# Side-chain replacements in a minibinder for 6-carboxy-5,6,7,8-tetrahydropterin synthase

The target was 6-carboxy-5,6,7,8-tetrahydropterin synthase from Chlorobiales.

Target sequence: MFRISRKIEIDYGHTLPKHYGFCNQLHGHRGVIVATVEGELNQAQNASDQGMVIDFKFLSHILKTKIHDVLDHGFAVWRDSKEDYEMVTKRNTKVLATELPPTAEVLAKWAFKQIESDLPEGVRLVNLRWYETPNNWADYSG

Starting binder: GLSEEEKEDLELQSKAKRANARLSFLLEELEKADSEDELAKLKSNDAKKELKEMIKLIKEAKKRKLKNDKMSKQISVYEKALKKFKKRLKKASQ

Here is the predicted structure of the unmutated complex.
């Protein structure tokens, strides 16, 4: 089995419920997301991805279309926080409404679920890492 | 839990979704590619194979009365994109 990883970067805002204290303020991050996939090499002769687990450009494509383009320059908000949700959707057209407060852990799981099912048969999403800052990250492994 | 039929339906839908994701990628790459690029020729062959598989999977989904309208519409888009690339290849070989 081989593993490959791809990194993307997104600019996003989020807010957390009032009881989170300082983190309740509207603020943004330069998020770094790293996906790691595992599989065997494609040995099909004359295939465009011969000798690869998957093409890095394919992995980039699904990260871009399913994660980056969904949240980049957008705002994540907990759908059950009605006040925050209404405030954000009034001012922003790109909003990710999350099932739990949009912590790094929640966003990591969300991102994992966005791409897990797009991978070829025999290729597994091992981990999705979400760096909220260079020093703080959450991992979700399924 | 899920019945055997429900598990088979979910697996069929998964396979169709995977084919769609790969076709979306391959055809986007072909749109950008130089028609004389050997890698583009290989991607074109892979796209043909994936398109045949997607068509097969969508036909099976229709027989099982599974929701497939969005992917059915995508087949026409992918066929058109692949035909456009084949025209570029033909002109480049003249």
């Amino acid at each position: 089995m081989f593993r490959i990883s791809r990194k993307i970067e997104i600019d996003y805002g989020h807010t957390l419920p009032k009881h989170y204290g300082f983190c309740n303020q509207l603020h943004g991050h330069r998020g770094v997301i790293v996906a790691t996939v595992e599989g065997e090499l494609n040995q099909a002769q004359n295939a465009s991805d011969q000798g690869m687990v998957i093409d890095f450009k394919f992995l980039s494509h699904i990260l871009k279309t399913k994660i980056h383009d969904v949240l980049d320059h957008g705002f994540a908000v907990w759908r059950d926080s009605k006040e925050d949700y209404e405030m954000v959707t009034k001012r922003n057209t790109k909003v990710l409404a999350t099932e739990l407060p949009p912590t790094a852990e929640v966003l990591a799981k969300w991102a994992f679920k966005q791409i897990e099912s797009d991978l070829p048969e025999g290729v597994r999403l091992v981990n999705l890492r979400w760096y909220e800052t260079p020093n703080n990250w959450a991992d979700y492994s399924g | 839990g899920l019945s055997e039929e429900e598990k088979e339906d979910l697996e069929l839908q998964s396979k169709a979704k995977r084919a769609n994701a790969r076709l979306s990628f391959l055809l986007e790459e072909l749109e950008k590619a130089d028609s004389e690029d050997e890698l583009a020729k290989l991607k074109s062959n892979d796209a043909k194979k994936e398109l045949k598989e997607m068509i097969k999977l969508i036909k099976e989904a229709k027989k099982r009365k599974l929701k497939n309208d969005k992917m059915s519409k995508q087949i026409s888009v992918y066929e058109k994109a692949l035909k456009k690339f084949k025209k570029r290849l033909k002109k480049a070989s003249q």

All structures and binding effects described here are computed estimates, and it would take experiments to confirm them.

1. The predicted effect of the binder replacement R18->K, judged against the starting design, was an improvement. On helix 1, arginine had rested against the target's D118, L119 and P120. Lysine gave up D118, kept the others and added a hydrogen bond to the L119 backbone, so the shorter positive side chain may have fitted this loop better. This variant became the baseline.

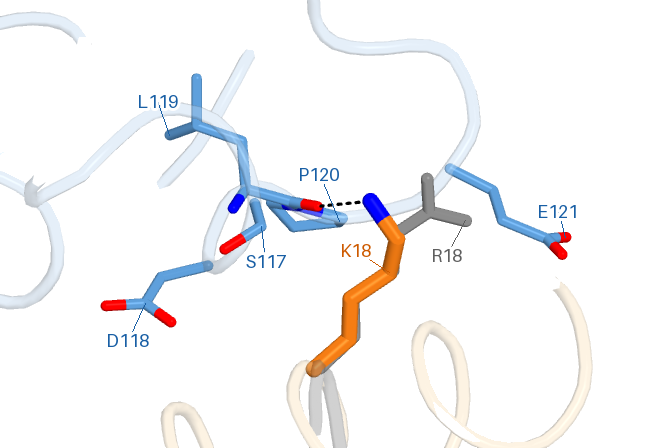
R18->K, with the old side chain in gray, the new one in orange and target residues S117 through E121 in blue. Here and below, any dashes link polar atoms that lie close in one sampled model; a bond that most other predictions lack is treated as absent in the text.

2. With Q13->L in place, predicted binding was stronger than for the baseline. Neither side chain at this helix 1 position touched the target consistently, although the binder's F25 gained a contact with target D55. Leucine is a good helix former and might have helped indirectly, but the contacts offered no clear explanation. L13 was carried forward.

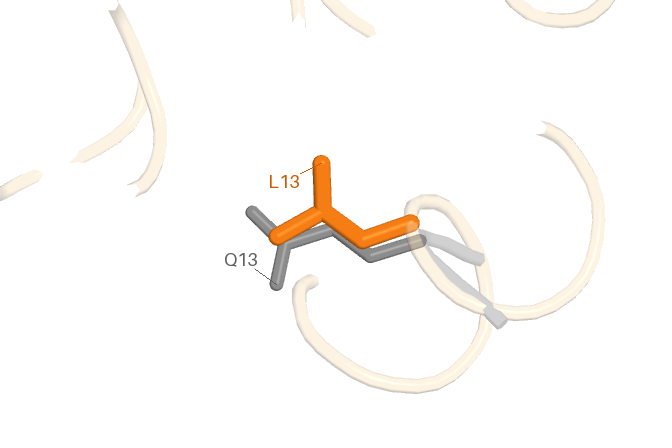
Q13->L, with no target residue near enough to be drawn.

3. Given R22->N, L42->T and D46->L together, the model expected greatly diminished binding, and it could not place the binder reliably. In the baseline, R22 on helix 1 formed a salt bridge with target D49, while on helix 2, L42 leaned on target N46 and S48 and the binder's D46 hydrogen-bonded to S48. All three had engaged the same target loop, so the loss could not be assigned to any one replacement. None was kept.

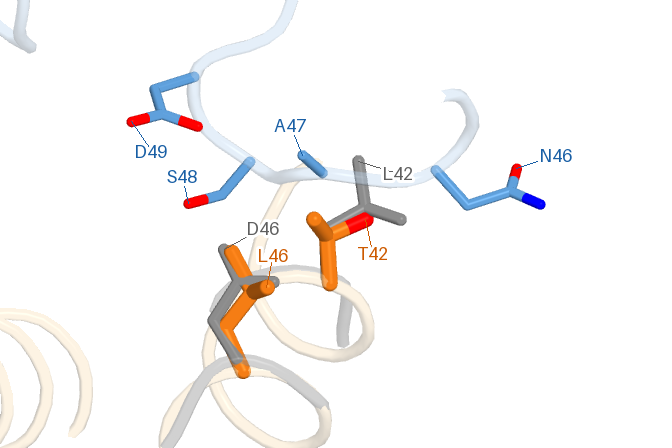
D46->L and L42->T, overlaid on the baseline pose beside target N46, A47, S48 and D49.

4. Predicted binding, given R22->Y, stayed about level. The salt bridge to target D49 gave way to a contact between the tyrosine and target F58, and the binder's K18 lost its hydrogen bond to the backbone of target L119. Aromatic packing apparently made up for the lost polar interactions. The baseline retained R22.

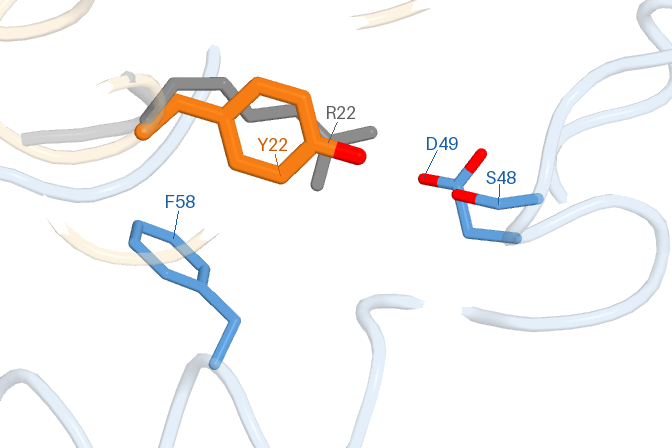
R22->Y beside target S48, D49 and F58.

5. Applied to the baseline, L39->G was roughly neutral for computed binding. This helix 2 leucine had touched target S48, whereas glycine made no lasting contact. A close approach between like charges, binder K43 and target K57, also disappeared. Either the leucine contact was worth little or reduced repulsion offset its loss. L39 stayed.

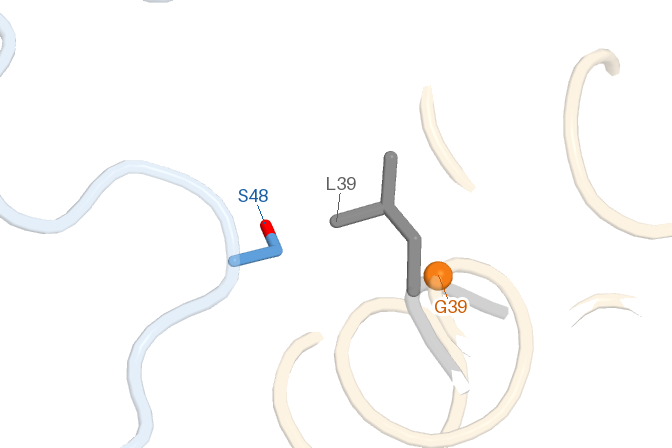
L39->G near target S48.

6. This round looked at K17->T, A21->M and E29->F, all on helix 1, and the predicted call was much reduced binding. T17 only grazed target S117 and D118, losing lysine's hydrogen bond to S117, and F29 had no substitute for glutamate's salt bridge to target K57. M21 kept alanine's contacts with target F58 and D118 and extended to I62 and K66, while binder K43 gained a salt bridge to target D55. Lost polar pairings or crowding at position 21 could have outweighed the additions, and the baseline stood.

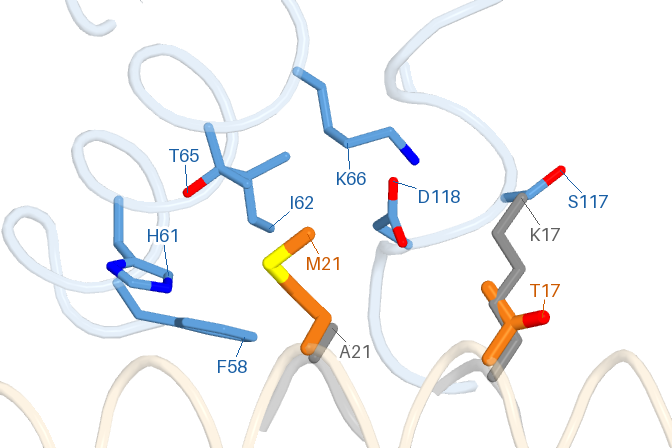
A21->M and K17->T among target residues including F58, I62, K66, S117 and D118.

7. The effect of D46->M on predicted binding was a large reduction, and no dependable arrangement of the complex emerged. The binder's aspartate had hydrogen-bonded to both the backbone and the side chain of target S48, which a long, largely nonpolar methionine is poorly equipped to do. Those bonds seemed to be worth more than any repulsion from the target's nearby D49. D46 remained.

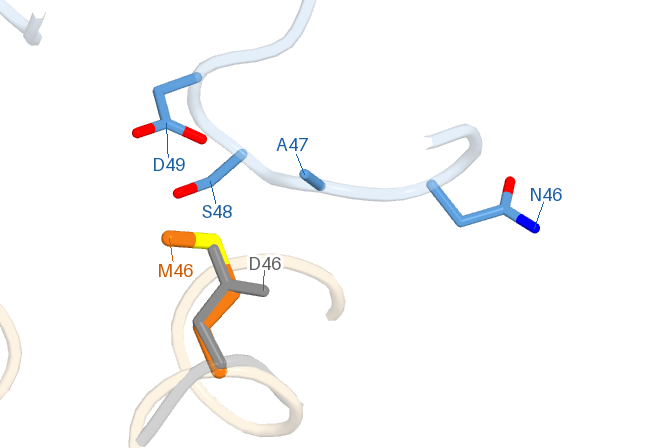
D46->M, overlaid on the baseline pose next to target residues N46 through D49.

8. With F25->H in place, modelled binding was far weaker than for the baseline, and the binder's position became uncertain. From helix 1, phenylalanine had nestled against target D55, K57, F58 and H61. Histidine is also a flat ring, but it is smaller and more polar, and probably made a poorer partner for F58 and the hydrocarbon stretch of K57. The replacement was dropped.

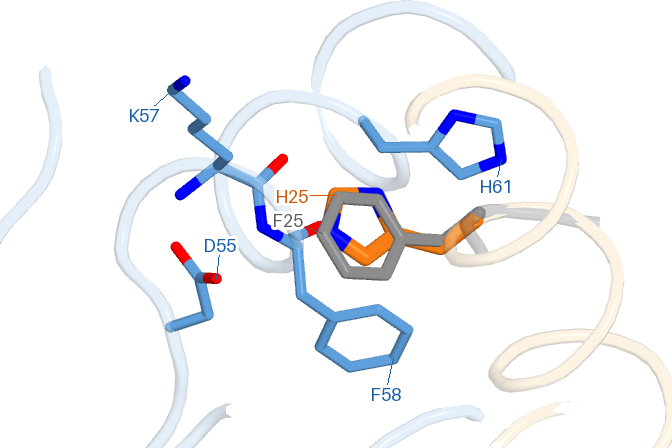
F25->H, overlaid on the baseline pose with target D55, K57, F58 and H61.

9. Given F25->M and L39->F, the model expected sharply diminished binding and found no convincing way to dock the binder. A flexible chain replaced the ring that had lain against target F58 and its neighbours, and a bulky ring replaced the leucine beside target S48. Round 8 made position 25 the likelier cause, but tolerating glycine at 39 did not show that phenylalanine would fit there. Neither replacement was kept.

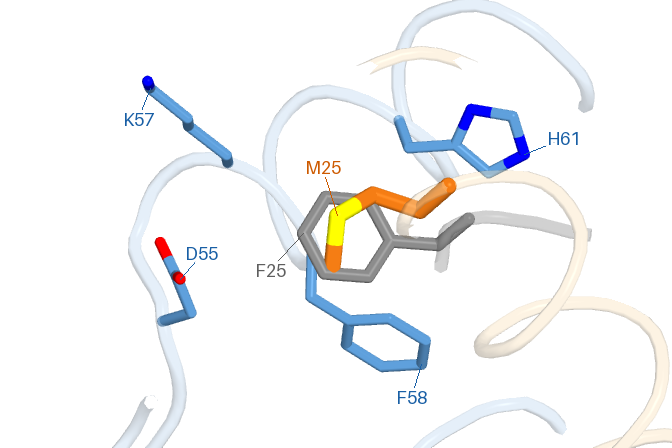
F25->M with target D55, K57, F58 and H61.

10. Computed binding, given L42->T alone, dropped. Leucine had reached target N46 and S48, whereas threonine sat against A47 and S48, and the binder's L39 lost touch with S48. The shorter, more polar side chain probably covered this loop less well. The penalty was smaller than in round 3, suggesting that the other replacements had added to that loss. L42 stayed.

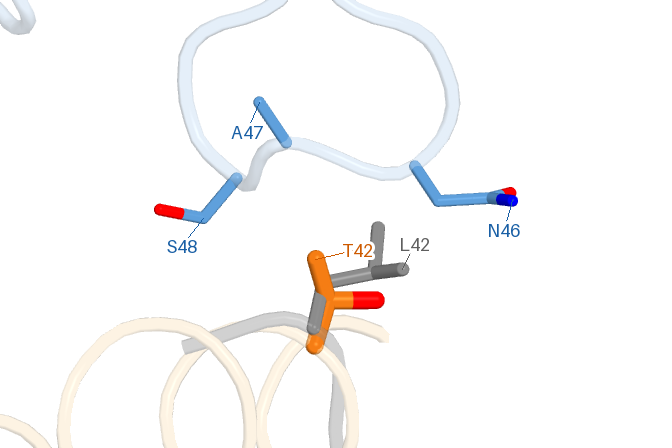
L42->T beside target N46, A47 and S48.

11. Applied to the baseline, R22->Y together with S24->D favored binding in the prediction. As in round 4, tyrosine traded the salt bridge with target D49 for contact with F58, and binder K18 lost its bond to the target backbone. On helix 1, D24 hydrogen-bonded to target H61 just as serine had. Since R22->Y alone had been neutral on the same baseline, the gain pointed to S24->D, at least alongside tyrosine, perhaps because a carboxylate is a better partner for histidine than a hydroxyl is. Both replacements entered the baseline.

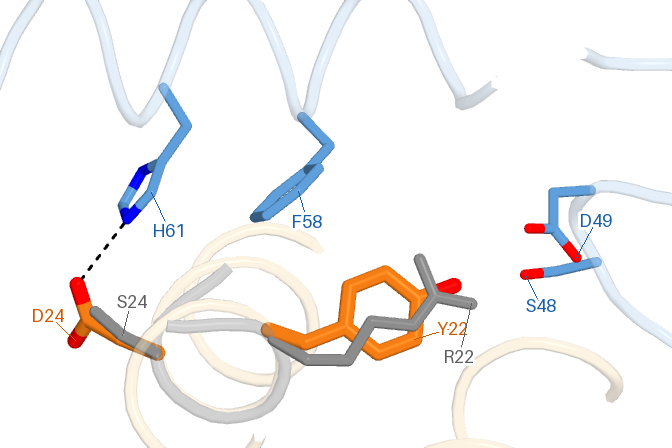
R22->Y and S24->D with target S48, D49, F58 and H61.

12. This round looked at L82->I, and the predicted call was essentially no change in binding. Position 82 lay on helix 3, where neither of these similar nonpolar side chains made regular contact with the target. The hydrogen bond from binder K18 to target L119 returned without evident benefit, suggesting that it was not decisive by itself. The baseline kept L82.

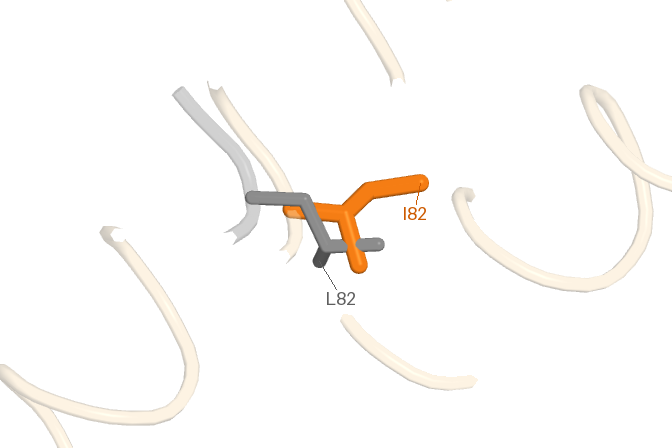
L82->I, with no target residue close enough to appear.

13. The combined effect of F25->I, L42->S and K43->T on predicted binding was a steep reduction, with no trustworthy placement of the binder. The replacements removed the ring facing target F58 and H61, the leucine against target N46 and S48, and the lysine touching S48. Thinner packing from both helices probably outweighed any relief of the repulsion between binder K43 and target K57, though the individual effects could not be separated. The baseline was unchanged.

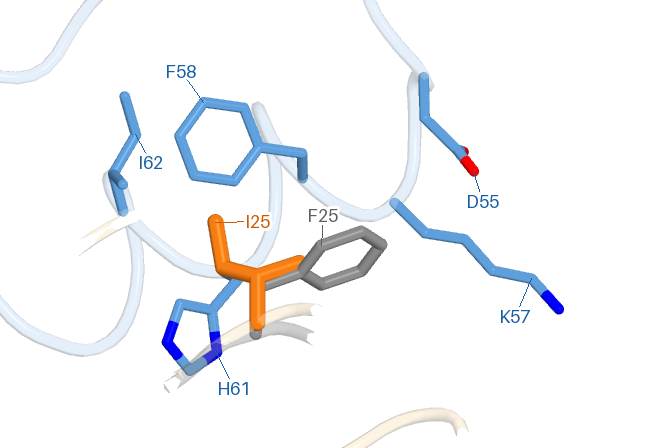
F25->I, overlaid on the baseline pose with target D55, K57, F58, H61 and I62.

14. With L27->A, S35->P and L39->I in place, predicted binding was stronger than for the baseline. Position 27 on helix 1 and position 35 in a loop had no persistent target contact before or after. I39 lost leucine's contact with target S48, binder K43 also let go of S48, and binder K18 regained its hydrogen bond to target L119. Proline may have stiffened the loop leading into helix 2, but the contacts did not clearly explain the gain, and no replacement could be credited alone. All three were carried forward.

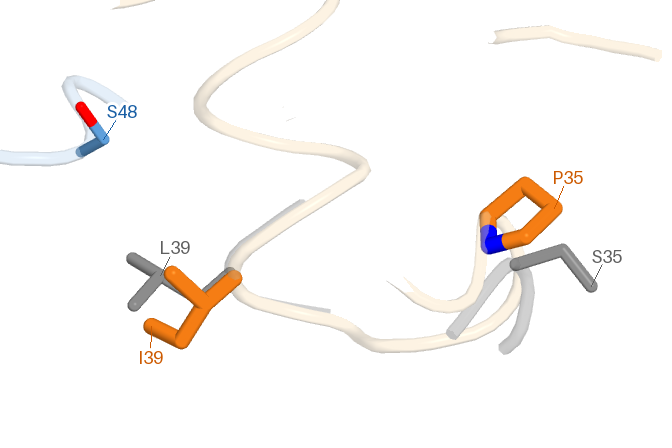
L39->I and S35->P, shown with target S48.

15. Given A21->N and D46->G, the model expected severely diminished binding and could not settle on a bound position. Asparagine put a larger, polar group where alanine had tucked against target F58 and D118. Glycine removed the side chain that bonded to target S48 and may also have loosened helix 2. Either could have been costly, and both were discarded.

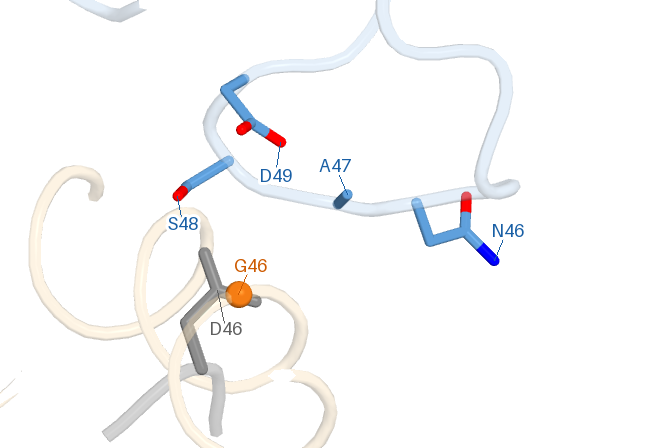
D46->G beside target N46, A47, S48 and D49.

16. Modelled binding, given Y22->N, fell. Tyrosine had lain against target F58, which asparagine scarcely reached. Binder K18 also stopped resting on target L119, although binder K43 recovered its contact with target S48. Since arginine and tyrosine had performed alike, position 22 seemed to need enough reach to engage either D49 or F58 on the target. Y22 was retained.

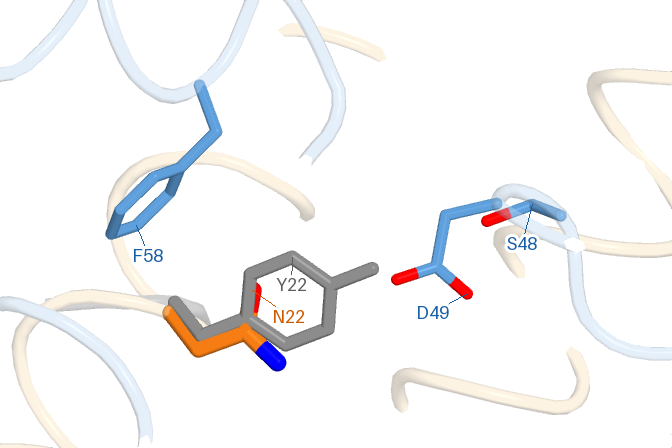
Y22->N with target S48, D49 and F58.

17. Applied to the baseline, D46->H was predicted to disfavor binding heavily. Histidine lost the hydrogen bonds to target S48 and merely brushed D49. Elsewhere, binder K17 and K18 gained salt bridges to target D118 and E121, respectively, and binder Y22 reached target P120, yet these did not compensate. As with methionine, the likely problem was the absence of a compact hydrogen-bond acceptor at S48. D46 stayed.

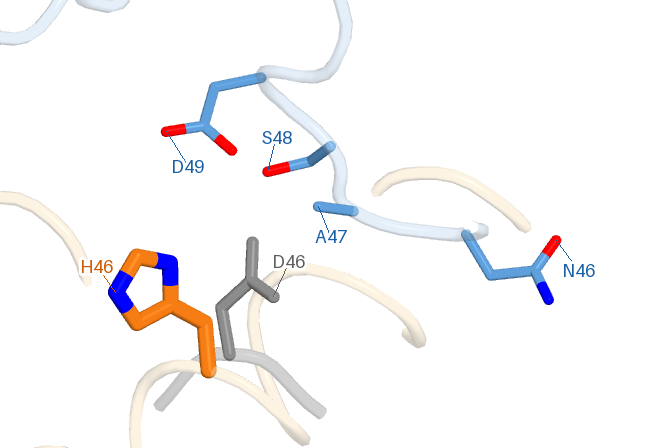
D46->H next to target residues N46 through D49.

18. This round looked at A21->F, Y22->I and F25->Y, and the predicted call was far weaker binding. F21 added target H61, I62 and K66 to alanine's contacts, I22 still touched target F58, and Y25 hydrogen-bonded to target D55 while staying against K57, F58 and H61. However, the binder shifted: its K17 no longer leaned on target S117, and its K18 lost hold of target L119. Extra bulk may have displaced helix 1, so that local gains came at the expense of overall fit. None of the three was kept.

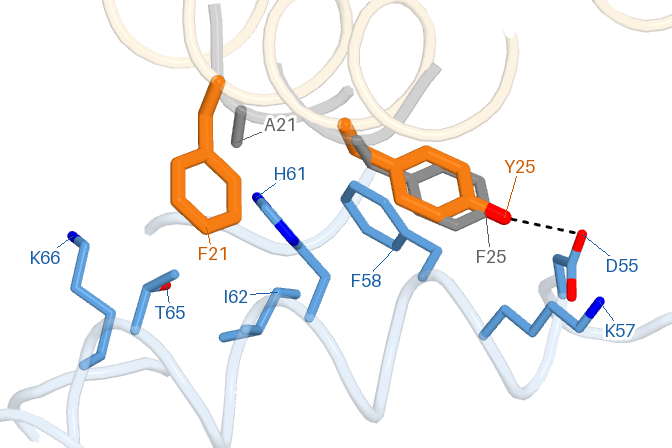
F25->Y and A21->F among target residues including D55, K57, F58, H61, I62 and K66.

19. The effect of F25->T on computed binding, judged against the baseline, was a large reduction, and the bound arrangement was left unresolved. Small, polar threonine presumably could not span the surface that phenylalanine had covered across target D55, K57, F58 and H61. As in round 8, replacing this ring alone was enough to undermine the predicted complex, and F25 remained.

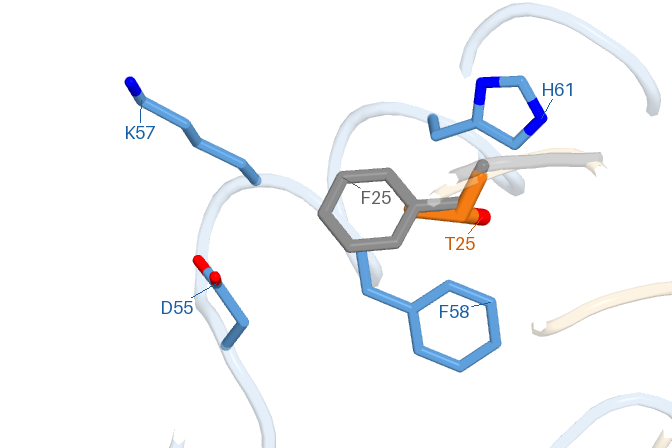
F25->T, overlaid on the baseline pose with target D55, K57, F58 and H61.

The best design overall was the baseline from round 14, carrying Q13->L, R18->K, R22->Y, S24->D, L27->A, S35->P and L39->I. It was predicted to bind far better than the starting design, and its interface was modelled with confidence.

Final binder: GLSEEEKEDLELLSKAKKANAYLDFLAEELEKADPEDEIAKLKSNDAKKELKEMIKLIKEAKKRKLKNDKMSKQISVYEKALKKFKKRLKKASQ

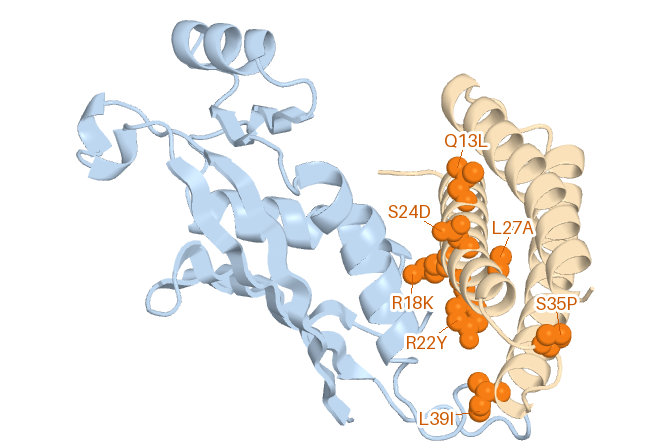
The whole final complex, with the target in pale blue, the binder in pale orange and the side chains that differ from the start as orange spheres.

For this target, the predictions favored two anchors on the binder above all: phenylalanine at 25, lying against target D55, K57, F58 and H61, and aspartate at 46, hydrogen-bonded to target S48. Every variant that replaced either fared far worse. Around them, the preferred binder residues were lysine at 18 for the target's L119 and P120, tyrosine or arginine at 22 to reach its F58 or D49, aspartate at 24 for its H61 (tested only with Y22), and leucine at 42 for its N46 and S48. Binder K17 and A21 looked worth preserving, though they were only changed in combinations, and binder E28 bonded to target H61 but was never varied. Position 39 could give up its target contact.

The predictions argued against smaller or more polar side chains at binder positions 25 and 42, a short polar one at 22, and, more tentatively, added bulk at 21. They also argued against removing D46 merely because it sat near a like charge. New contacts did not rescue variants that lost the hydrogen bonds to target S48 or shifted the binder out of place.